# Designing a nanobody against a DsrE family protein

Target, a DsrE family protein: MSGTADSDVDSLGIVLETADPERAWNAFRLGITALEDGKDVSVFLLGEGVEAEEITDHDEFDVRARMEAFDEAGGQLLACGTCLEIRNSEGSDVCPVSTMSDLLDVVTTSDRVLTIG

Starting nanobody, numbered sequentially along the chain: QVQLVESGGGLVQAGGSLRLSCAASERKANFQYMGWFRQAPGKEREFVAAIARRDGSTDYADSVKGRFTISRDNNKNTISLQMNSLKPEDTAVYYCAATRLPIPPLTERRARHWGQGTQVTVSS

In silico complex, binder last:
């Protein structure tokens, strides 16, 4: 729809800080929608959010399926390494372990950043 | 809408050189990574080289290291690929690709902005 000069948002960063199934599911739905709209999108899992990839086969909110669709569509998915270590988790191939420096890059280079907690 | 436009392709003898260029459109383009992929007949598209906007760091496929040099010009939205010591196996359509994503690597899946491609043919 938009192709005008009044819309300069071409990249979106989403910081996911919750493992609530519905909220995490919607974070990836937004990410996928933004990718379909032609934007470049990063999702960074922080704090409890690093647990979101373990939400599988949920009756209504299959977060893992949405994460995989996001990755397949070209989204960049990142997870806080320290947050995973605190939880004795190694992360996954879909969501590579990342650093606070990576989060800073997401925050400072994305046209818009939002947090879902 | 930003478009990537390649130029510089053509026919060249083995051992020769060719320089490809890629320019982004007039719109403000804040690509964090730009680079080149290529697709030879009957093969999957493969990564060739990429350059970061922020610090100019480069990455190359093993098959082209030492022969190809990616650079950016005075405008960070324009890149070049200098191809030296060309071999028949370098024959392919070369695609310019870019992303605004801040974290490397530049992969085909995450490079969501593509040019039309330019043909490079290296004859023996």
């Amino acid at each position: 729809m938009s192709g005008t000069a009044d819309s300069d948002v071409d990249s979106l960063g989403i910081v996911l800080e919750t493992a609530d199934p519905e909220r995490a599911w919607n974070a990836f739905r937004l990410g996928i929608t933004a990718l379909e709209d032609g934007k470049d999108v990063s999702v960074f899992l922080l704090g409890e959010g690093v647990e979101a990839e373990e939400i599988t086969d949920h009756d209504e909110f299959d977060v893992r399926a949405r994460m995989e669709a996001f990755d397949e569509a070209g989204g960049q998915l990142l997870a806080c390494g320290t947050c995973l270590e605190i939880r004795n988790s190694e992360g996954s191939d879909v969501c590579p372990v990342s650093t606070m420096s990576d989060l800073l890059d997401v925050v400072t280079t994305s046209d818009r950043v939002l947090t879902i907690g | 809408q930003v478009q990537l436009v390649e130029s510089g392709g053509g026919l060249v003898q083995a051992g020769g050189s060719l320089r490809l260029s890629c320019a982004a459109s007039e719109r403000k383009a804040n690509f964090q990574y730009m680079g080149w992929f290529r697709q030879a007949p009957g093969k999957e598209r493969e990564f060739v080289a990429a350059i970061a906007r922020r610090d100019g760091s480069t990455d190359y496929a093993d098959s082209v290291k030492g022969r190809f040099t990616i650079s950016r010009d005075n405008n960070k939205n324009t890149i070049s690929l200098q191809m030296n010591s060309l071999k028949p196996e370098d024959t392919a359509v070369y695609y310019c690709a870019a992303t605004r994503l801040p974290i490397p690597p530049l992969t085909e899946r995450r490079a969501r902005h593509w040019g039309q491609g330019t043909q490079v043919t290296v004859s023996s």

Nothing here was tested in the laboratory: all structures and effects on binding are a model's predictions.

## CDR3 and the target's strands

What follows from serine in place of both Thr99 and Arg100 in the binder's CDR3? Thr99 grazes the target's Asp40, while Arg100 forms salt bridges with Asp10 and Asp40 and a backbone hydrogen bond to Asp40.

Prediction: The variant is a poorer predicted binder. Ser100 keeps the backbone bond but loses the salt bridges, and the binder's His113 loses its hydrogen bond to Asp40. Either change could be responsible.

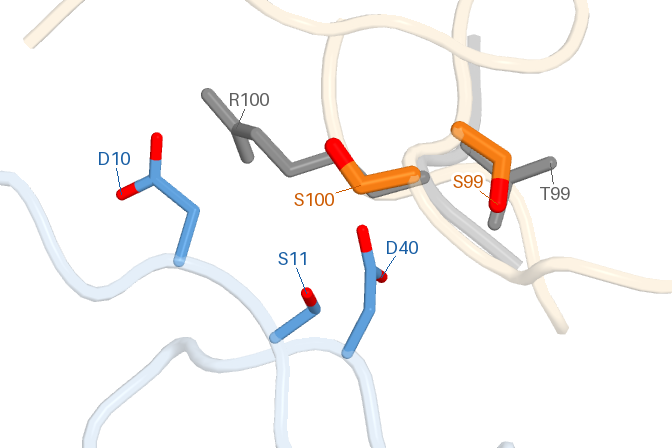
Serine in place of Thr99 and Arg100 near target Asp10 and Asp40, with old side chains gray, new ones orange and target residues blue. Each close-up shows one of several predicted models, with close polar atoms joined by dashes; the description keeps to bonds found in a majority of the models.

How does the binder fare with phenylalanine in place of both Leu101 and Ile103? Leu101 rests against the target's Asp40, Val41 and Gln76. Ile103 contacts Gln76, Leu78, Asp102 and Asp105, and its backbone hydrogen-bonds to Gln76.

Prediction: The pair is predicted to weaken binding. Phe101 trades Gln76 for Ser42, and Phe103 reaches Val106 but loses the backbone bond. The rings may be too bulky for the loop to sit as before.

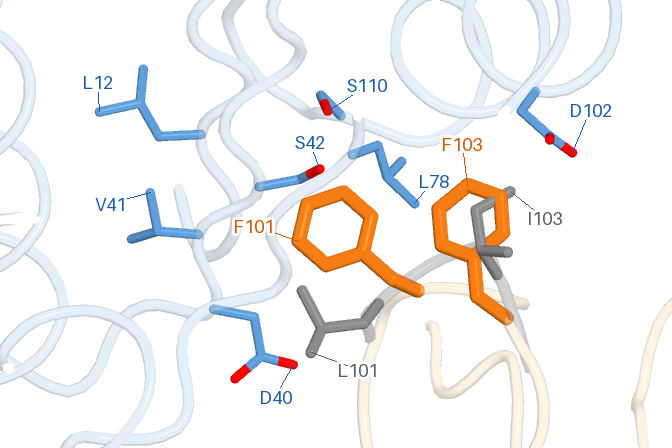
Phenylalanine in place of Leu101 and Ile103, with target Asp40, Val41, Ser42 and Leu78.

What about tryptophan in place of Gln32, aspartate in place of Pro102 and tyrosine in place of His113? Gln32, in CDR1, touches the target's Thr109; Pro102 lies against Asp105 and Val106; His113 hydrogen-bonds to Asp40.

Prediction: This variant comes out far behind in the prediction, with no reliable binding arrangement. A new negative charge beside the target's Asp105 could be repelled, although the larger rings may also matter.

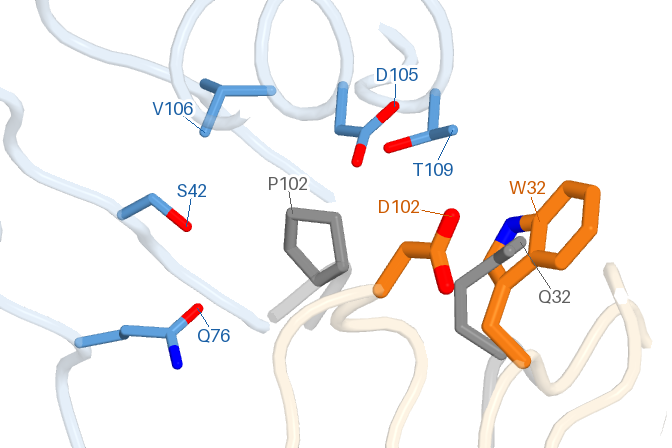
Aspartate in place of Pro102 and tryptophan in place of Gln32, overlaid on the earlier pose near target Asp105, Val106 and Thr109.

What happens with glycine in place of Arg100, removing the side chain that pairs with the target's Asp10 and Asp40?

Prediction: Predicted binding is about unchanged, and the starting design stays. Gly100 keeps the backbone bond, and the binder's Arg112 gains contact with Asp40 as His113 loses its bond there. The salt bridges from position 100 seem dispensable, so their loss probably does not explain the double serine result.

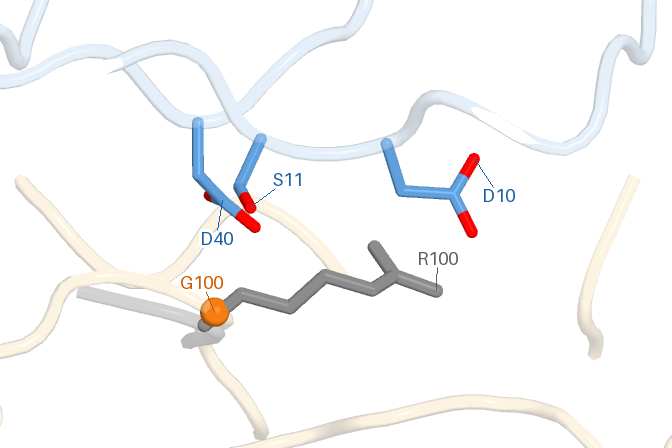
Glycine in place of Arg100, with target Asp10, Ser11 and Asp40.

What is the effect of isoleucine in place of Thr99, which only brushes the target's Asp40?

Prediction: This single change is predicted to weaken binding greatly, and the model cannot place the binder reliably. So faint a contact does not explain the loss; threonine may instead help shape CDR3.

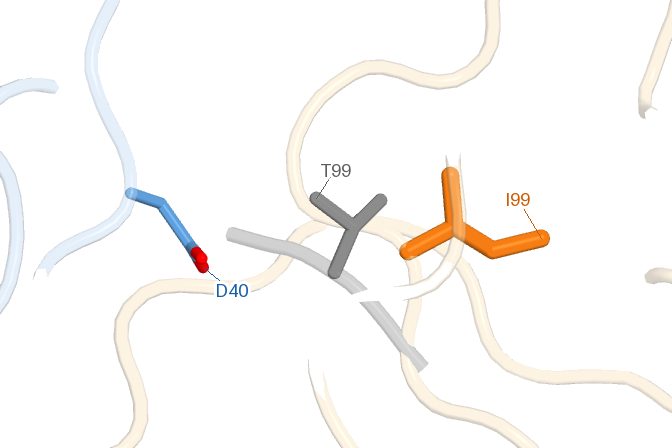
Isoleucine in place of Thr99, overlaid on the earlier pose beside target Asp40.

## CDR3 across the target's helices and strands

How does phenylalanine in place of Leu101 and Ile103, both normally against the target's Gln76, combine with glutamate in place of Arg109? That arginine contacts the target's Asp71, Glu72 and Gly74, forming a salt bridge with Asp71.

Prediction: The variant is a far poorer predicted binder, and its position is uncertain. The phenylalanines alone cost less, which implicates Glu109, probably because it presents a negative charge to acidic helix residues.

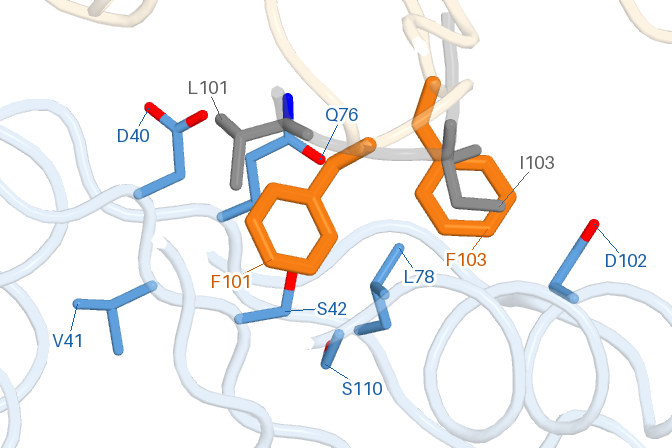
Phenylalanine in place of Leu101 and Ile103, with target Val41, Gln76 and Leu78.

What comes of threonine in place of Gln32, asparagine in place of Pro102 and tyrosine in place of Ile103? The original residues meet the target at Thr109, at Asp105 and Val106, and around Gln76 and Leu78, respectively.

Prediction: Together they are predicted to weaken binding sharply, leaving no dependable model of the complex. Losing proline's rigidity while enlarging its neighbor may distort the loop, but no change is isolated.

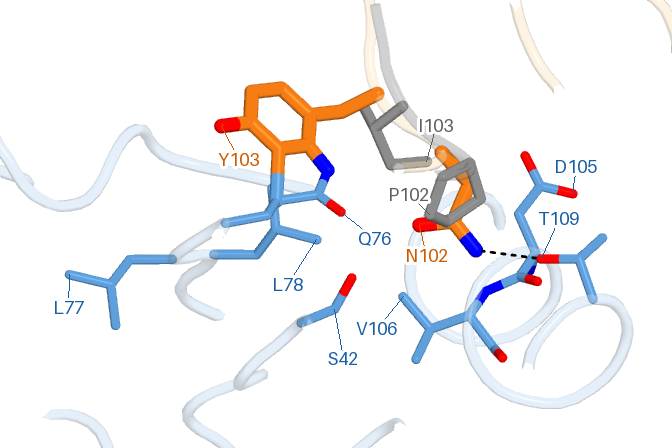
Asparagine in place of Pro102 and tyrosine in place of Ile103, with target Gln76, Leu78, Asp105 and Val106.

How does the binder respond to serine in place of Asn30, tyrosine in place of Leu101 and phenylalanine in place of Pro102? Asn30, in CDR1, skims the target's Thr109 and Asp111; Leu101 contacts Asp40, Val41 and Gln76; Pro102 contacts Asp105 and Val106.

Prediction: It comes out behind in the prediction, without a trustworthy placement. Adjacent aromatic rings might crowd this stretch of CDR3, though a contribution from Ser30 cannot be excluded.

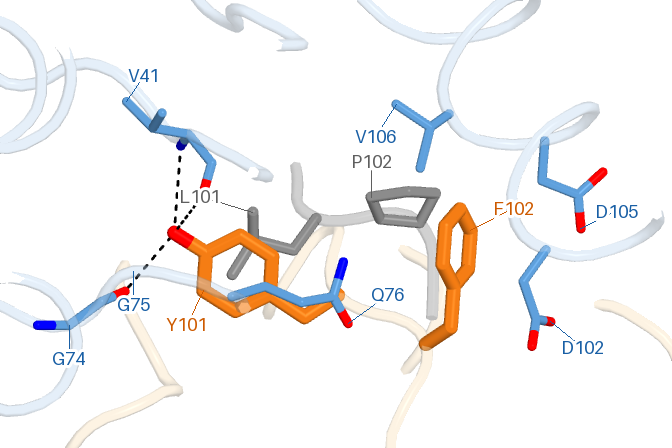
Tyrosine in place of Leu101 and phenylalanine in place of Pro102, with target Val41, Gln76, Asp105 and Val106.

What about arginine in place of Thr99, asparagine in place of Pro102 and threonine in place of Ile103? Thr99 barely reaches the target's Asp40, whereas the other two cover Leu78, Asp105 and Val106 between them.

Prediction: This is a much poorer predicted binder, with no convincing fit to the target. Polar side chains may suit Leu78 and Val106 badly, and replacing Thr99 has already proved costly on its own.

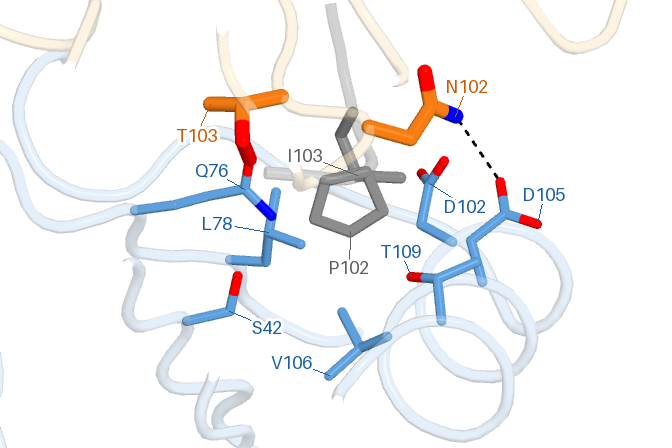
Asparagine in place of Pro102 and threonine in place of Ile103, with target Gln76, Leu78, Asp105 and Val106.

What follows from glutamate in place of Arg100 and proline in place of Arg112? Both arginines form salt bridges with the target's Asp40. Arg100 also pairs with Asp10, while Arg112 hydrogen-bonds to the backbone of Leu35 and Ala73.

Prediction: The variant falls far behind in the prediction, and no clear binding position emerges. Glutamate probably repels the aspartates, while proline cannot supply arginine's bonds and may bend the loop.

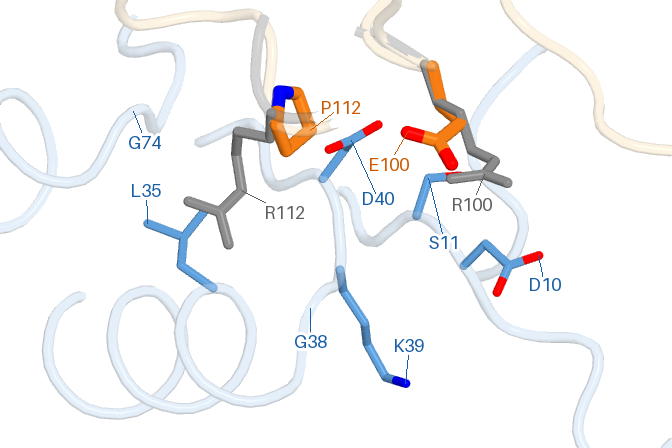
Glutamate in place of Arg100 and proline in place of Arg112, overlaid on the earlier pose near target Asp10, Leu35 and Asp40.

## Contacts across the three CDRs

What happens with glutamine in place of Glu26, lysine in place of Arg54 and threonine in place of Leu101? Glu26, in CDR1, has no lasting target contact. Arg54, in CDR2, forms a salt bridge with the target's Asp105, and Leu101 contacts Asp40, Val41 and Gln76.

Prediction: The combination is predicted to strengthen binding and becomes the best design so far. Gln26 brushes Asp10, Lys54 keeps the salt bridge and packs against Asp105, and Thr101 retains leucine's partners. The binder's Arg110 loses its salt bridge to Asp71. Removing a negative charge near Asp10 may help, as may a compact side chain at 101, but their shares are unknown.

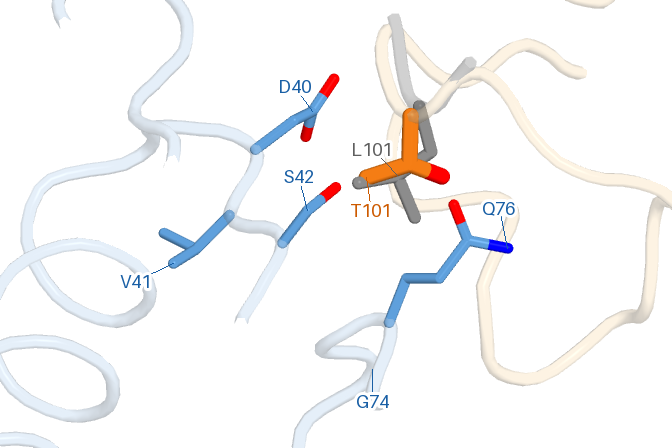
Threonine in place of Leu101, with target Asp40, Val41 and Gln76.

On that background, what is the effect of glutamate in place of Lys28 and lysine in place of Asn30? Lys28 makes no consistent target contact, and Asn30 lightly touches the target's Thr109 and Asp111.

Prediction: This variant comes out ahead in the prediction, and both changes carry forward. Glu28 stays off the target and Lys30 just reaches Asp111, while the binder's Arg100 loses its salt bridge to Asp10. Attraction between Lys30 and Asp111 is plausible, but the contacts do not clearly explain the gain.

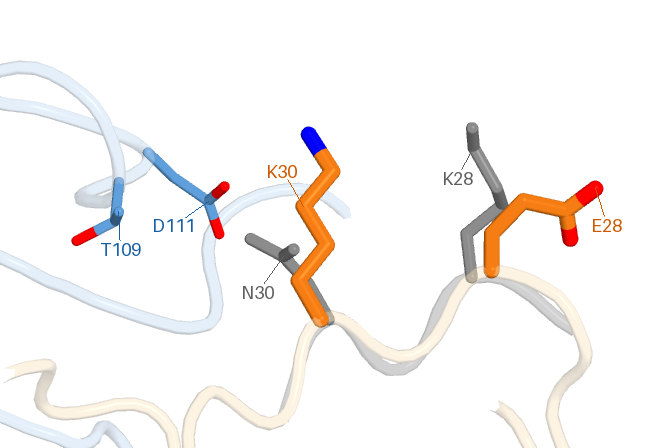
Glutamate in place of Lys28 and lysine in place of Asn30, with target Thr109 and Asp111.

What about histidine in place of Arg100 and serine in place of Arg112? Both arginines pair with the target's Asp40, and Arg112 now also contacts Leu35 and Gly74 and hydrogen-bonds to the backbone of Leu35 and Lys39.

Prediction: The result is a poorer predicted binder than the best design so far. Both new residues hydrogen-bond to Asp40, but the salt bridges and Arg112's other contacts disappear. Since glycine was tolerated at 100 earlier, losing the long reach of Arg112 is the likelier cause.

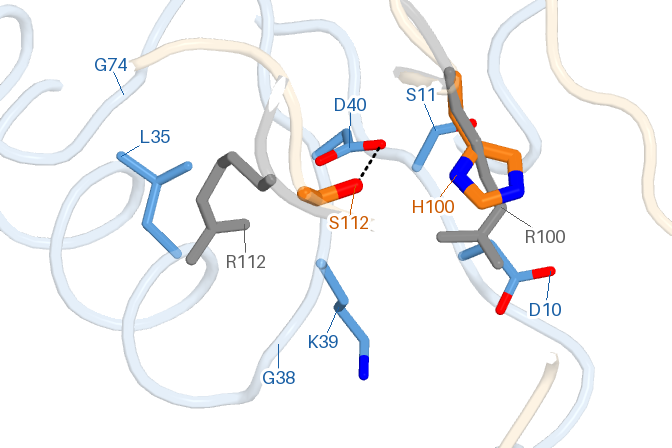
Histidine in place of Arg100 and serine in place of Arg112, with target Asp10, Leu35, Lys39 and Asp40.

How does the binder fare with alanine in place of Pro102, which now lies against the target's Asp105, Val106 and Thr109?

Prediction: Alanine is predicted to weaken binding. It keeps Asp105 and Thr109 but loses Val106, which the binder's Ile103 picks up. Proline's ring probably both fits this helix surface and stiffens the loop.

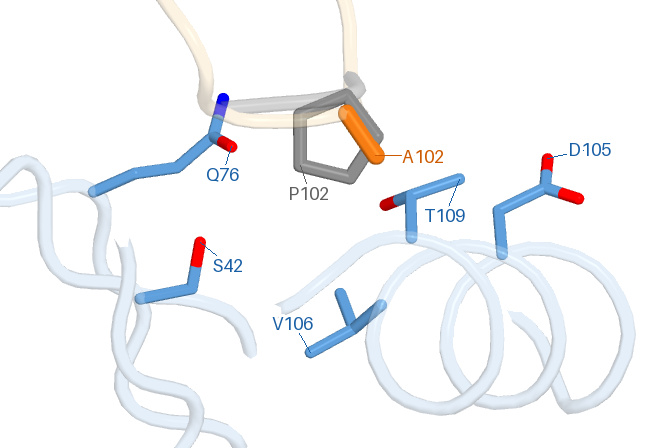
Alanine in place of Pro102, with target Asp105, Val106 and Thr109.

What comes of leucine in place of both Gln32 and His113, with asparagine in place of Arg109? Gln32 touches the target's Thr109, His113 hydrogen-bonds to Asp40, and Arg109 forms a salt bridge with Asp71.

Prediction: The variant comes out far behind in the prediction, with its placement unresolved. Leucine's side chain cannot hydrogen-bond and asparagine has no charge, so several polar attachments are probably lost at once.

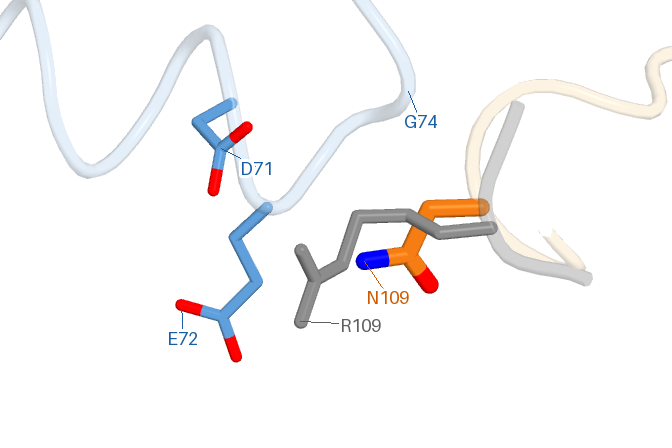
Asparagine in place of Arg109, with target Asp71, Glu72 and Gly74.

What happens with glutamate in place of Ile103 and glutamine in place of Arg110? Both old residues contact the target's Gln76, and Ile103 also lies against Leu78, Asp102 and Asp105.

Prediction: These changes are predicted to weaken binding severely. Glu103 keeps the backbone bond to Gln76 but brings its charge close to Asp102 and Asp105, making repulsion a likely cause. Gln110 only skims Gly74, Gly75 and Gln76, which may add to the loss.

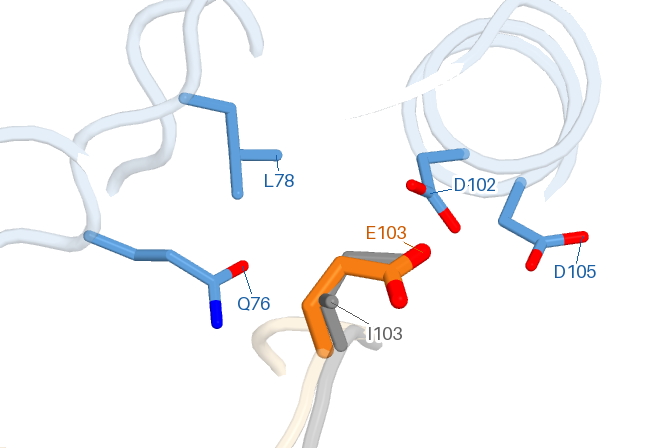
Glutamate in place of Ile103, with target Gln76, Leu78, Asp102 and Asp105.

What about tyrosine in place of Thr99, serine in place of Thr101 and histidine in place of Arg112? All three old residues meet the target's Asp40, Thr99 only faintly. Thr101 also contacts Val41 and Gln76, and Arg112 reaches Leu35, Lys39 and Gly74.

Prediction: This is a far poorer predicted binder, for which the model settles on no reliable complex. Tyrosine may disturb the loop's base, serine offers less packing surface, and histidine lacks arginine's reach; any could contribute.

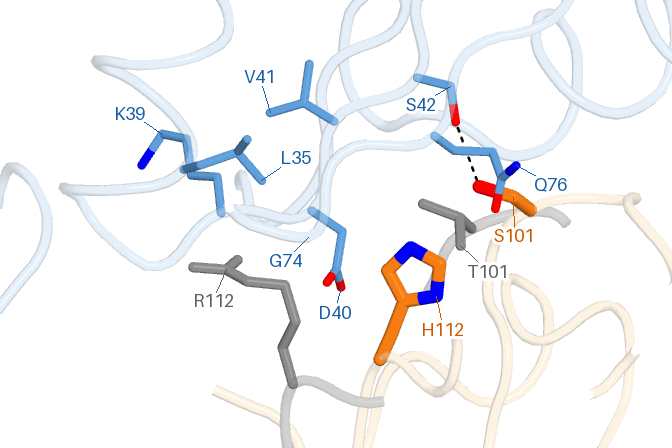
Serine in place of Thr101 and histidine in place of Arg112, with target Leu35, Asp40, Val41 and Gln76.

What is the effect of isoleucine in place of Tyr33, a CDR1 residue with no persistent target contact?

Prediction: The variant is a better predicted binder, and the change is kept. Ile33 also stays off the target, but the binder's Lys54 regains packing against Asp105 and Arg109 hydrogen-bonds to the backbone of Asp71. The benefit may be indirect, through how the loops settle.

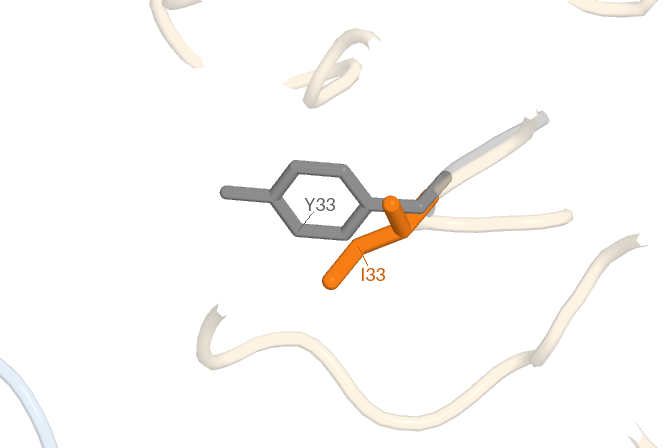
Isoleucine in place of Tyr33, with no target residue close enough to be drawn.

## The interface as a whole

The best design overall carries Gln26, Glu28, Lys30, Ile33, Lys54 and Thr101. It is a far better predicted binder than the starting nanobody, and its interface is modelled with confidence.

Its sequence: QVQLVESGGGLVQAGGSLRLSCAASQREAKFQIMGWFRQAPGKEREFVAAIARKDGSTDYADSVKGRFTISRDNNKNTISLQMNSLKPEDTAVYYCAATRTPIPPLTERRARHWGQGTQVTVSS

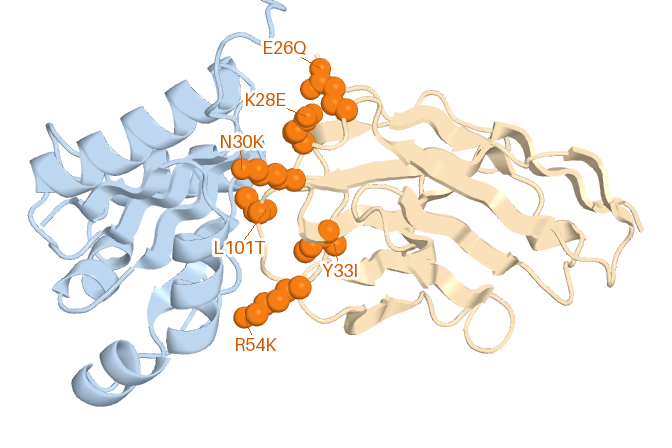
The whole final complex, with the target pale blue, the binder pale orange and side chains that differ from the start as orange spheres.

The predictions favor positive side chains facing this acidic target. The binder's Arg109 pairs with Asp71, Lys54 with Asp105, and Lys30, in the final model, with Asp111. Arg112 pairs with Asp40 while hydrogen-bonding to the backbone of Leu35, Lys39 and Ala73. His113 and Arg110 add hydrogen bonds to Asp40 and Gln76, respectively. Arg100 also pairs with Asp40, though its backbone bond may matter more than its charge.

In the middle of CDR3, the predictions favor compact, uncharged residues: threonine at 101 against the target's Val41 and Gln76, proline at 102 against Asp105 and Val106, and isoleucine at 103 against Leu78, with its backbone bonded to Gln76. They also favor Thr99 and Ile33, despite little or no target contact.

The main things to avoid are acidic residues at binder positions 100, 102, 103 and 109, aromatic rings at 101 to 103, and loss of Arg112. These appear only in variants with weaker predicted binding, although always alongside other changes.